# Reviewing a helical minibinder against a MerR family regulator

## The starting interface

The starting design is a 94-residue minibinder that lays two helices against a MerR family transcriptional regulator, possibly just one domain of that protein. All structures and binding outcomes here are computed, and none has been measured.

Target sequence: MINAQGQLSADTGAQASYSISELSREFEVTTRTIRFYEDEGLLRPERVGRQRVYSPGDRVRLKLILRGKRLGFSISEIGDIIQMYDSTPGESGQLTYFIDRIQQRRHALQQQHDDIEVTLRELNQIEKQCRLQLQGLD

Starting binder: MIELIIEFIRHLIRMIEDYALFMLELSEYASLRIREVRREGEDDAEERIRSIIRNYRAILRVIREMHNDYIRWLRSSIRRLREAIEEAEDADDN

Predicted starting complex, target first:
């Protein structure tokens, strides 16, 4: 685990609120994408007049959403992770389900790694055989 | 062949970085949620904070396992790349 004590101070002096344009610029995503995450319940800006006002919590949620997508998590899985920080005591079913999904992902990645290794071994054998046949022609 | 190993290594490096950043961002969110729960001052604040910490630790443990898997796979892939290069160089010397 990366030590979180030093990293937790990075955003304490940040803004009290963010506009959709500020988040769009910072994270290089469209405002339509940010609105989509709001529609999915993952971001919960307040309305001040006609403007959407995003909290520091919304900014961190957006970071988690974008990172989780890069890691291959679905929007539903990312939502489950975020909800675990708001879970009532005694609600363990979501955590168990998330752990099971991670284990399935681990198995799939291990299989991909093994398949690549087998393929490279086979290609090396074919290359060596071709080199020997070419040398025999000389 | 060597190109396939190199492409897989690039994938592993990207995933290692993304998992590390994800763990940092998960820690940031946990800290923020704990501060918010304390500010709200509800009767069950301490119970909620203990739940946040427990869930955060469980999530990080699983994510850290994936991160370590990628690091182990990276080391294995680099070793195999070195072996493939050395085998090609030995064959050319003969």

On the binder's first helix, F22, L26 and Y29 cover a largely hydrophobic target patch that includes L64, L71, I81 and Y85. Binder D18, E25 and E28 form salt bridges along its basic rim, made of target K63, R67 and R70. The second helix runs from target M84 and Y85 past I102 and R106 toward H113 and E117.

Each mutant is built from and compared with the working design, the best one so far.

## The hydrophobic patch and its basic rim

With I63M in place, predicted binding falls. Binder I63 only grazes target F73 and F98, whereas the longer methionine settles against F73. The pose also moves and picks up contacts elsewhere. These apparent gains do not explain the decline, and I63 stays.

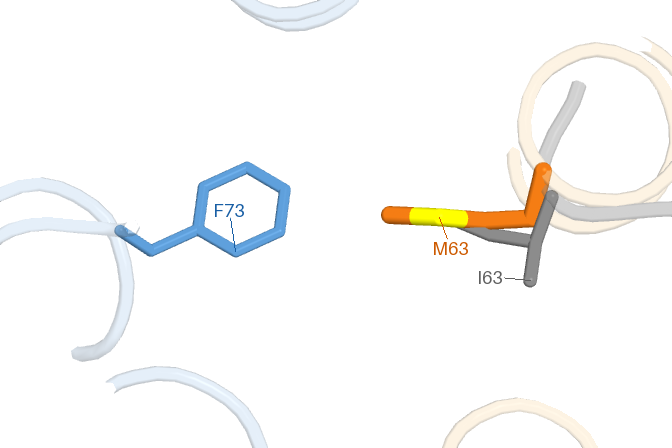
I63M beside target F73, with the earlier binder overlaid on the new pose; in close-ups the old side chain is gray, the new one orange and target residues blue. The close-ups each come from a single predicted structure, whose polar contacts are dashed; the description keeps to bonds found in a majority of the models.

For the A30L mutant, the interface is predicted to bind far worse. Binder A30 sits against target Y85, and with leucine there the complex cannot be modelled reliably. The likely reason is that the gap beside the tyrosine has room for only a small side chain.

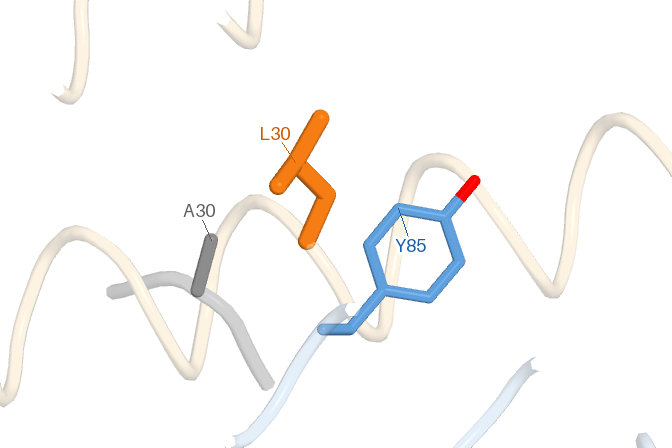
A30L next to target Y85.

Taken together, E25Q, R64E and S77L appear to disfavor predicted binding strongly. Q25 lies against target K63 and L64 but loses the glutamate's salt bridge to R67. Binder position 64 has no lasting target contact in either form, while L77 reaches target I116 and L120, where serine only brushed H113. The lost charge pair is a plausible cause, though it is not tested alone.

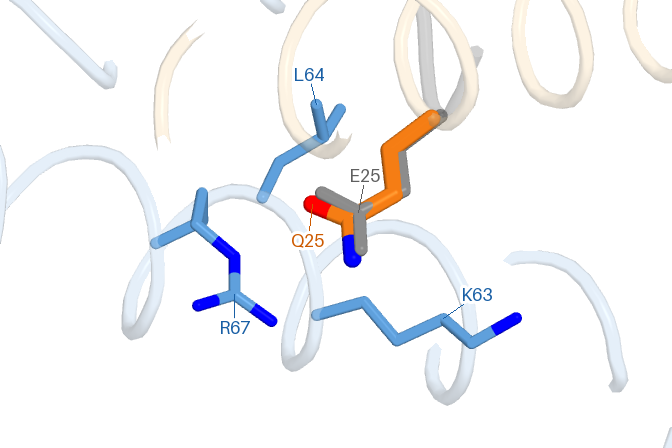
E25Q with target K63, L64 and R67.

With L32K and Y70F in place, predicted binding drops sharply, and no dependable pose emerges. In the working design, L32 rests on target P56 and G57, and Y70 on target L109. Lysine brings a charge to a nonpolar contact and phenylalanine removes a hydroxyl, so either could contribute.

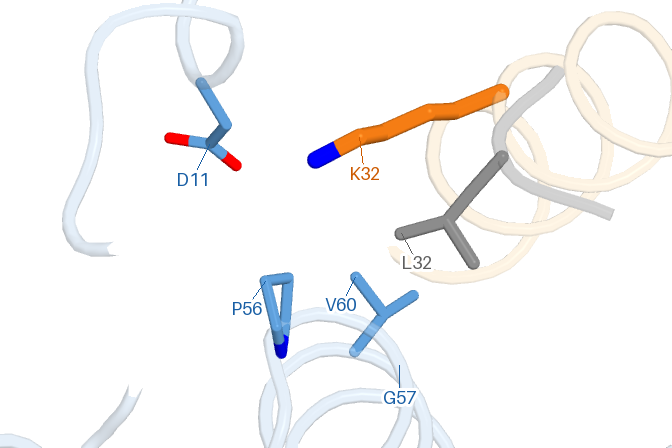
L32K overlaid on the earlier pose, with target D11, P56, G57 and V60.

The mutant carrying Y19M, L26R and S31F is also predicted to bind far worse, and its placement is uncertain. It replaces binder Y19, which touches target L71, and L26, which lies against target L64 and Y85. Binder S31 has no consistent partner. Burying arginine in the hydrophobic patch looks costly, but the three substitutions cannot be separated.

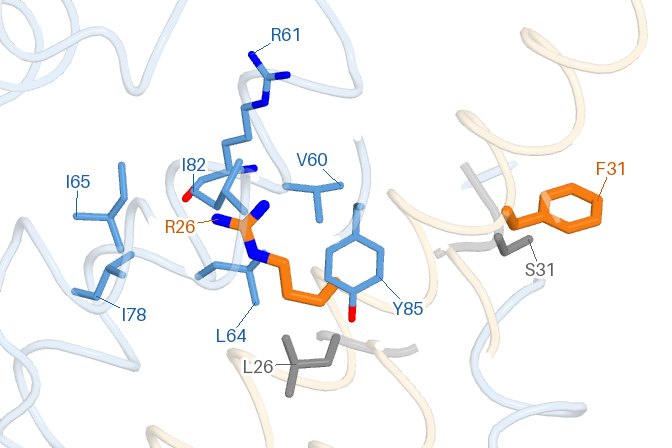
L26R and S31F overlaid on the earlier pose, with target V60, R61, L64, I65, I78, I82 and Y85.

As a pair, E25M and V62L strongly disfavor predicted binding and leave no trustworthy model of the complex. Methionine cannot replace the salt bridge from binder E25 to target R67, and leucine adds bulk where V62 meets target I99 and I102. This is the second large loss involving E25, which casts suspicion on that substitution. The starting design remains the working design.

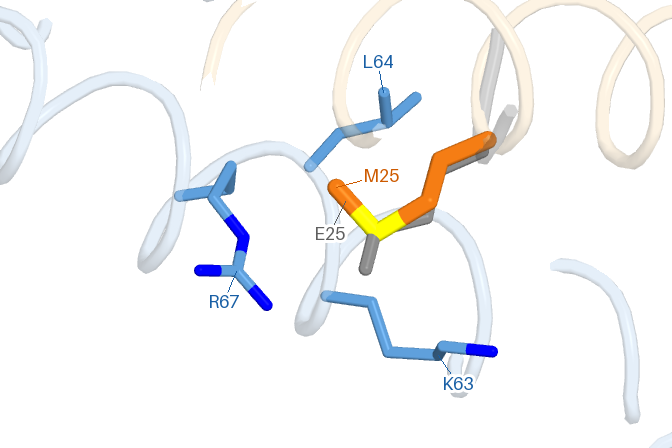
E25M with target K63, L64 and R67.

## Along the target helix from Q103 to K128

With Y19F and E65Q in place, predicted binding rises. F19 keeps the tyrosine's contact with target L71. Q65 gives up a salt bridge to target R106 but lies along that arginine and hydrogen-bonds to both it and Q103. A neutral amide can donate as well as accept hydrogen bonds, which may suit this mixed polar site. Elsewhere, binder R72 gains a hydrogen bond to target Q110, while F8 and R80 lose contact with target I116 and E117, respectively. The credit belongs to the pair, and both substitutions enter the working design.

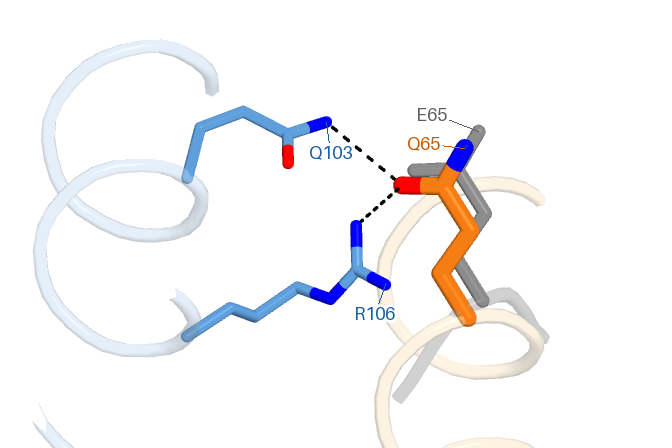
E65Q with target Q103 and R106.

For the F8Y mutant, the modelled interface binds better. Phenylalanine simply rests against target H113, whereas tyrosine also hydrogen-bonds to it and touches I116. Binder S76 gains a hydrogen bond to target E117 as well. Because this is a single substitution, the gain can be assigned to it, probably because the hydroxyl finds a partner while the ring keeps its packing. Y8 is carried forward.

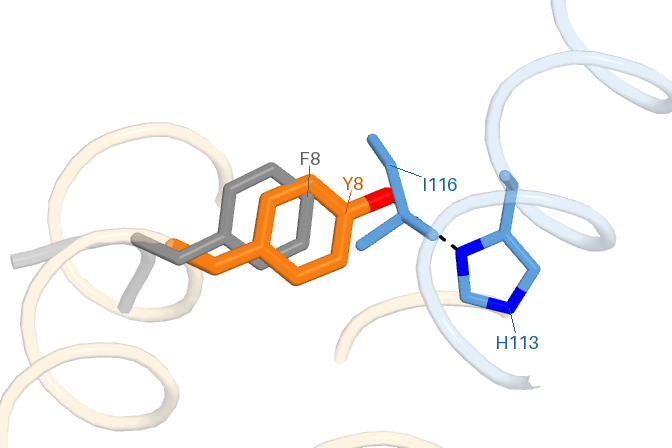
F8Y with target H113 and I116.

Taken on its own, E87Y appears neutral for predicted binding. The glutamate hydrogen-bonds to target N124, while tyrosine lies against E127 and K128 and bonds to the K128 backbone. One set of peripheral contacts seems to be worth about as much as the other, so E87 stays.

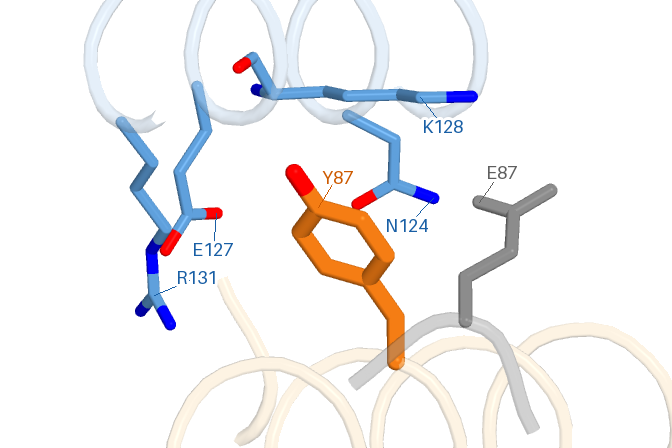
E87Y with target N124, E127, K128 and R131.

## The first helix, from Y8 to R33

With Y8I and F22L in place, predicted binding falls. I8 touches target L120 but loses the tyrosine's contacts with H113 and I116, including the hydrogen bond. L22 still reaches target R67 and L71, but no longer L64, G68 or I81. Both aliphatic side chains cover less of the target than the rings they replace, which probably accounts for the loss, in unknown shares.

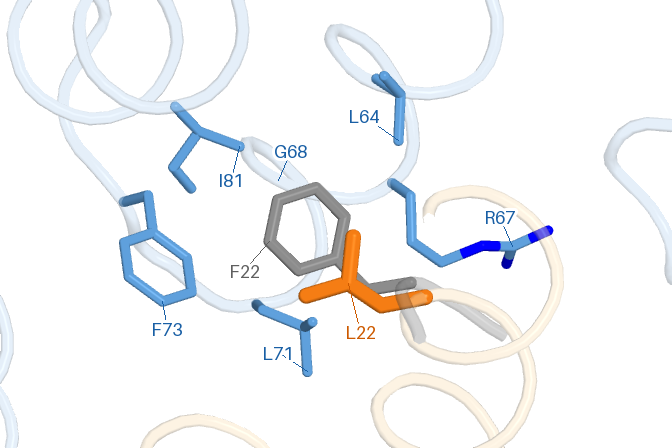
F22L with target L64, R67, G68, L71, F73 and I81.

For the mutant with E25K and R80L, the interface is predicted to bind far worse. K25 loses the salt bridge to target R67 and puts a positive charge near K63. L80 does the reverse, removing a positive charge near target R121 and settling against L120 and R121. The chemistry points to the charge reversal at binder position 25, in line with the earlier mutants there.

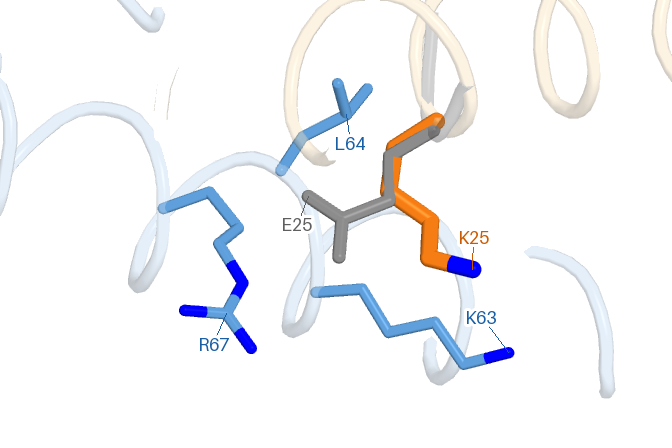
E25K with target K63, L64 and R67.

In combination, F22Y, R33M and V62Y appear to weaken predicted binding greatly. Y22 keeps the phenylalanine's contacts and adds a hydrogen bond to the backbone of target L64. Y62 keeps target I99 and I102 and extends to Q103. M33, however, only skims target Y85 and D86, where arginine makes a backbone hydrogen bond and a salt bridge, respectively. Those lost polar links may matter, as may crowding by either tyrosine.

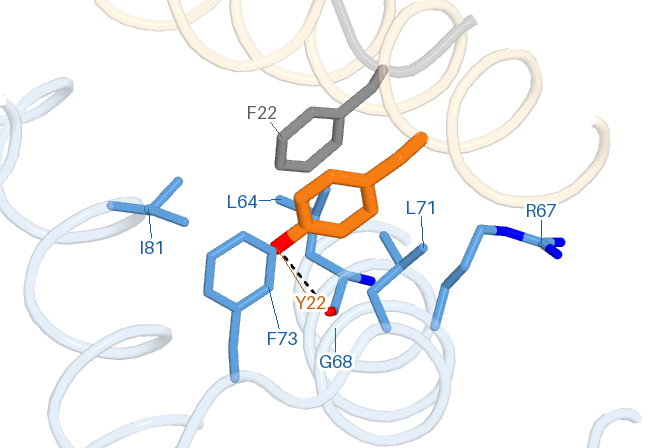
F22Y with target L64, R67, G68, L71, F73 and I81.

With L32N alone in place, predicted binding falls steeply. Leucine covers target P56 and G57, while the shorter, polar asparagine makes only glancing contact with P56 and V60. The binder shifts, and distant contacts disappear, including binder M66 with target I102 and binder S76 with target E117. Together with the mutant containing L32K, this suggests that a nonpolar side chain at this edge helps hold the whole binder in position.

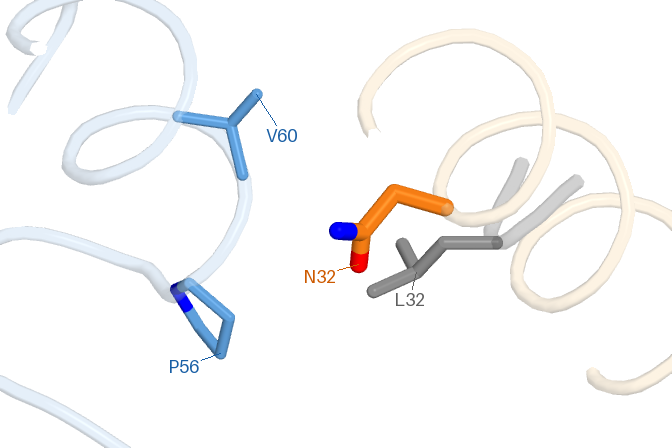
L32N with target P56 and V60, the earlier binder overlaid on the new pose.

The mutant with F19R and L21A is likewise predicted to bind far worse. R19 still touches target L71 and A21 still touches target R67, so the local contacts explain little. Arginine may be unwelcome near the basic rim, and alanine offers less surface. Farther away, the hydrogen bonds from binder R72 and S76 to target Q110 and E117 are lost. The working design keeps F19 and L21.

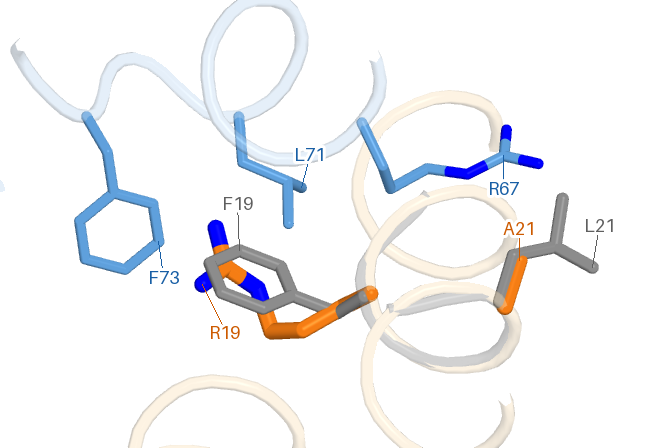
F19R and L21A with target R67, L71 and F73.

## Around target Y85 and I102

Taken together, Y56H, V62L and R80L appear to favor binding in the prediction. H56 stays against target Y85 and adds a hydrogen bond to it. L62 retains target I99 and I102 and also reaches F98 and Q103. L80 replaces an arginine that sits uncomfortably near target R121 with nonpolar contact to L120 and R121, and binder E83 now forms a salt bridge with R121.

All three are carried forward, though none can be credited individually. V62L and R80L each appeared earlier in a much poorer mutant that also replaced E25. Their place in this one strengthens the inference that losing E25 did the damage.

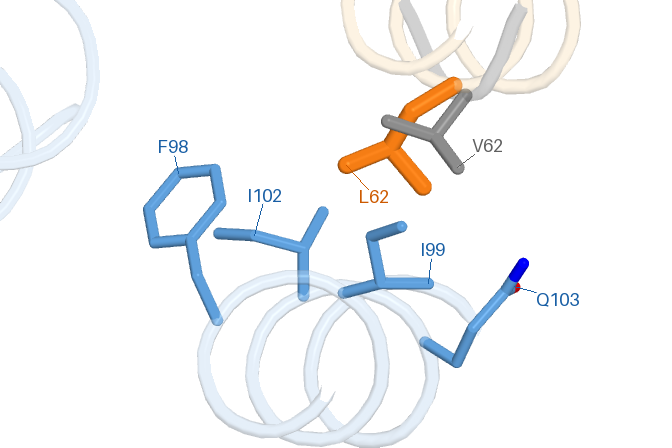
V62L with target F98, I99, I102 and Q103.

With F19M and L26Y in place, predicted binding falls. M19 preserves the contact with target L71. Y26 keeps target L64 and Y85, adds I81, and hydrogen-bonds to Y85 and the I81 backbone. However, binder E25 no longer lies against target R67, and binder R33 loses its bond to the Y85 backbone. The larger ring may disturb its neighbors, or methionine may fit less well than phenylalanine.

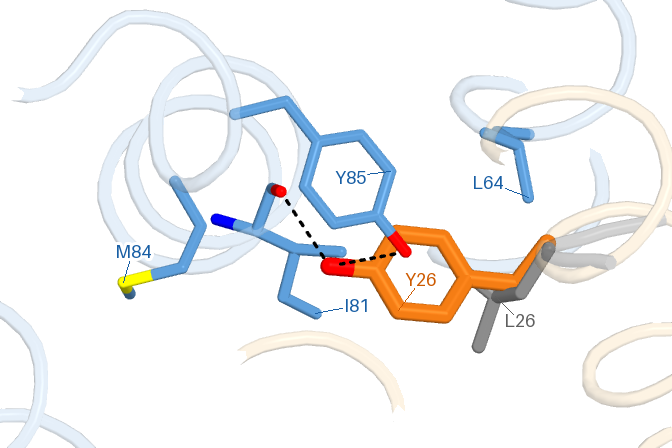
L26Y with target L64, I81, M84 and Y85.

## Charged contacts around the edges

For the mutant with E83D and E87D, the modelled interface binds about the same. D83 keeps the salt bridge to target R121, and D87 keeps the hydrogen bond to N124 while adding a salt bridge to K128. These long, flexible target side chains can probably accommodate a shorter acid. The working design is unchanged.

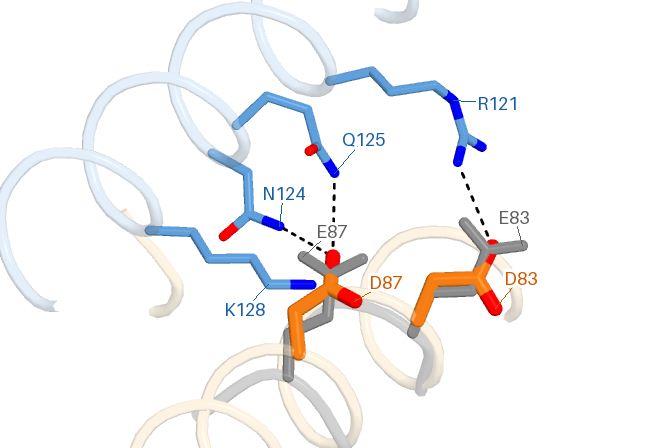
E83D and E87D with target R121, N124, Q125 and K128.

As a pair, I5L and D18E appear neutral for predicted binding. L5 meets target L120 just as isoleucine does. E18 keeps the aspartate's contacts with target R67, R70 and L71, but forms a salt bridge only with R67. That suggests the bridge to R70 is dispensable here. Neither substitution is kept.

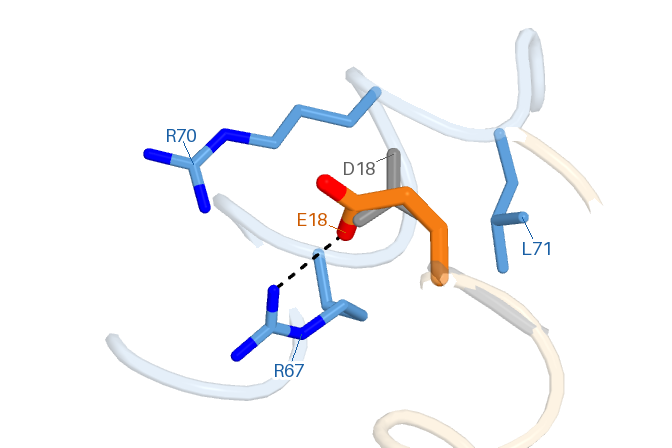
D18E with target R67, R70 and L71.

With R33K, R48L and E87D in place, predicted binding stays roughly level. K33 trades the arginine's hydrogen bond to the target Y85 backbone for a salt bridge with D86, at the price of approaching the positive R61. L48 touches target P89 as arginine does, and D87 again bonds to N124 and pairs with K128. The gains and losses seem to cancel, and the working design stands.

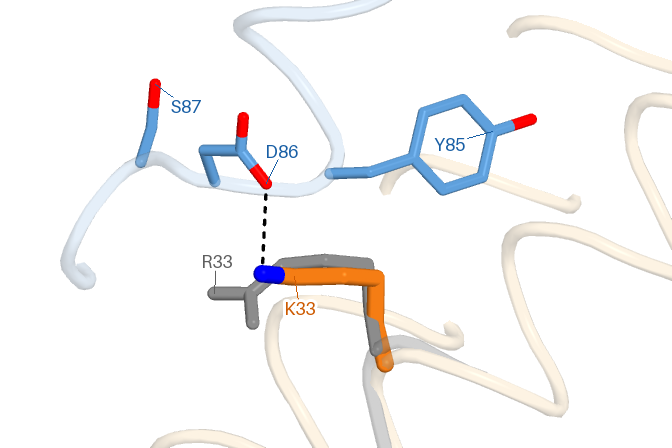
R33K with target Y85, D86 and S87.

## What the target asks of a binder

The best design overall carries F8Y, Y19F, Y56H, V62L, E65Q and R80L. It is predicted to bind far better than the starting design, and its interface is modelled with confidence.

Final binder: MIELIIEYIRHLIRMIEDFALFMLELSEYASLRIREVRREGEDDAEERIRSIIRNHRAILRLIRQMHNDYIRWLRSSIRLLREAIEEAEDADDN

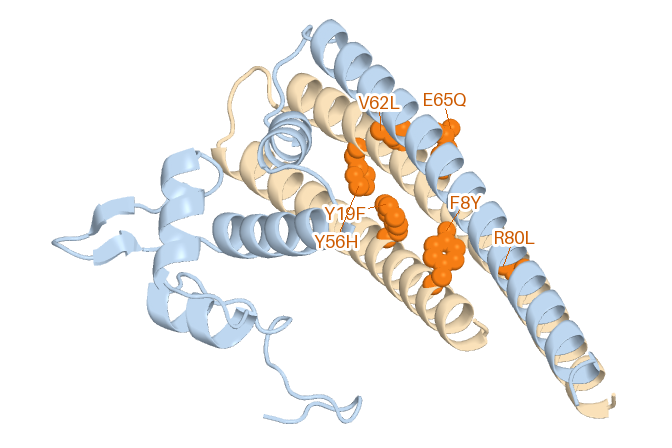
The final complex, with the target pale blue, the binder pale orange and the side chains that differ from the start as orange spheres.

On the first helix, the predictions favor nonpolar coverage of the target patch around L64, L71, I81 and Y85, supplied by binder F19, F22, L26 and Y29. The clearest preferences, from single substitutions, are for a small residue at binder position 30, leucine at 32 and tyrosine at 8, where it can hydrogen-bond to target H113. Facing target R67, they favor glutamate at 25 and accept either acid at 18.

On the second helix, the predictions favor H56 beside target Y85, L62 against F98, I99 and I102, Q65 between Q103 and R106, and L80 against L120 and R121, although each arrives with other substitutions. Isoleucine is preferred to methionine at binder position 63. Positions 48, 83 and 87 tolerate the changes tried.

The models argue against bulk at binder position 30, polar side chains at 32, loss of the acid at 25 and added positive charge near the target's basic rim. They also counsel caution in resizing F22 or L26, since mutants with extra hydrogen bonds at those positions are still predicted to bind worse.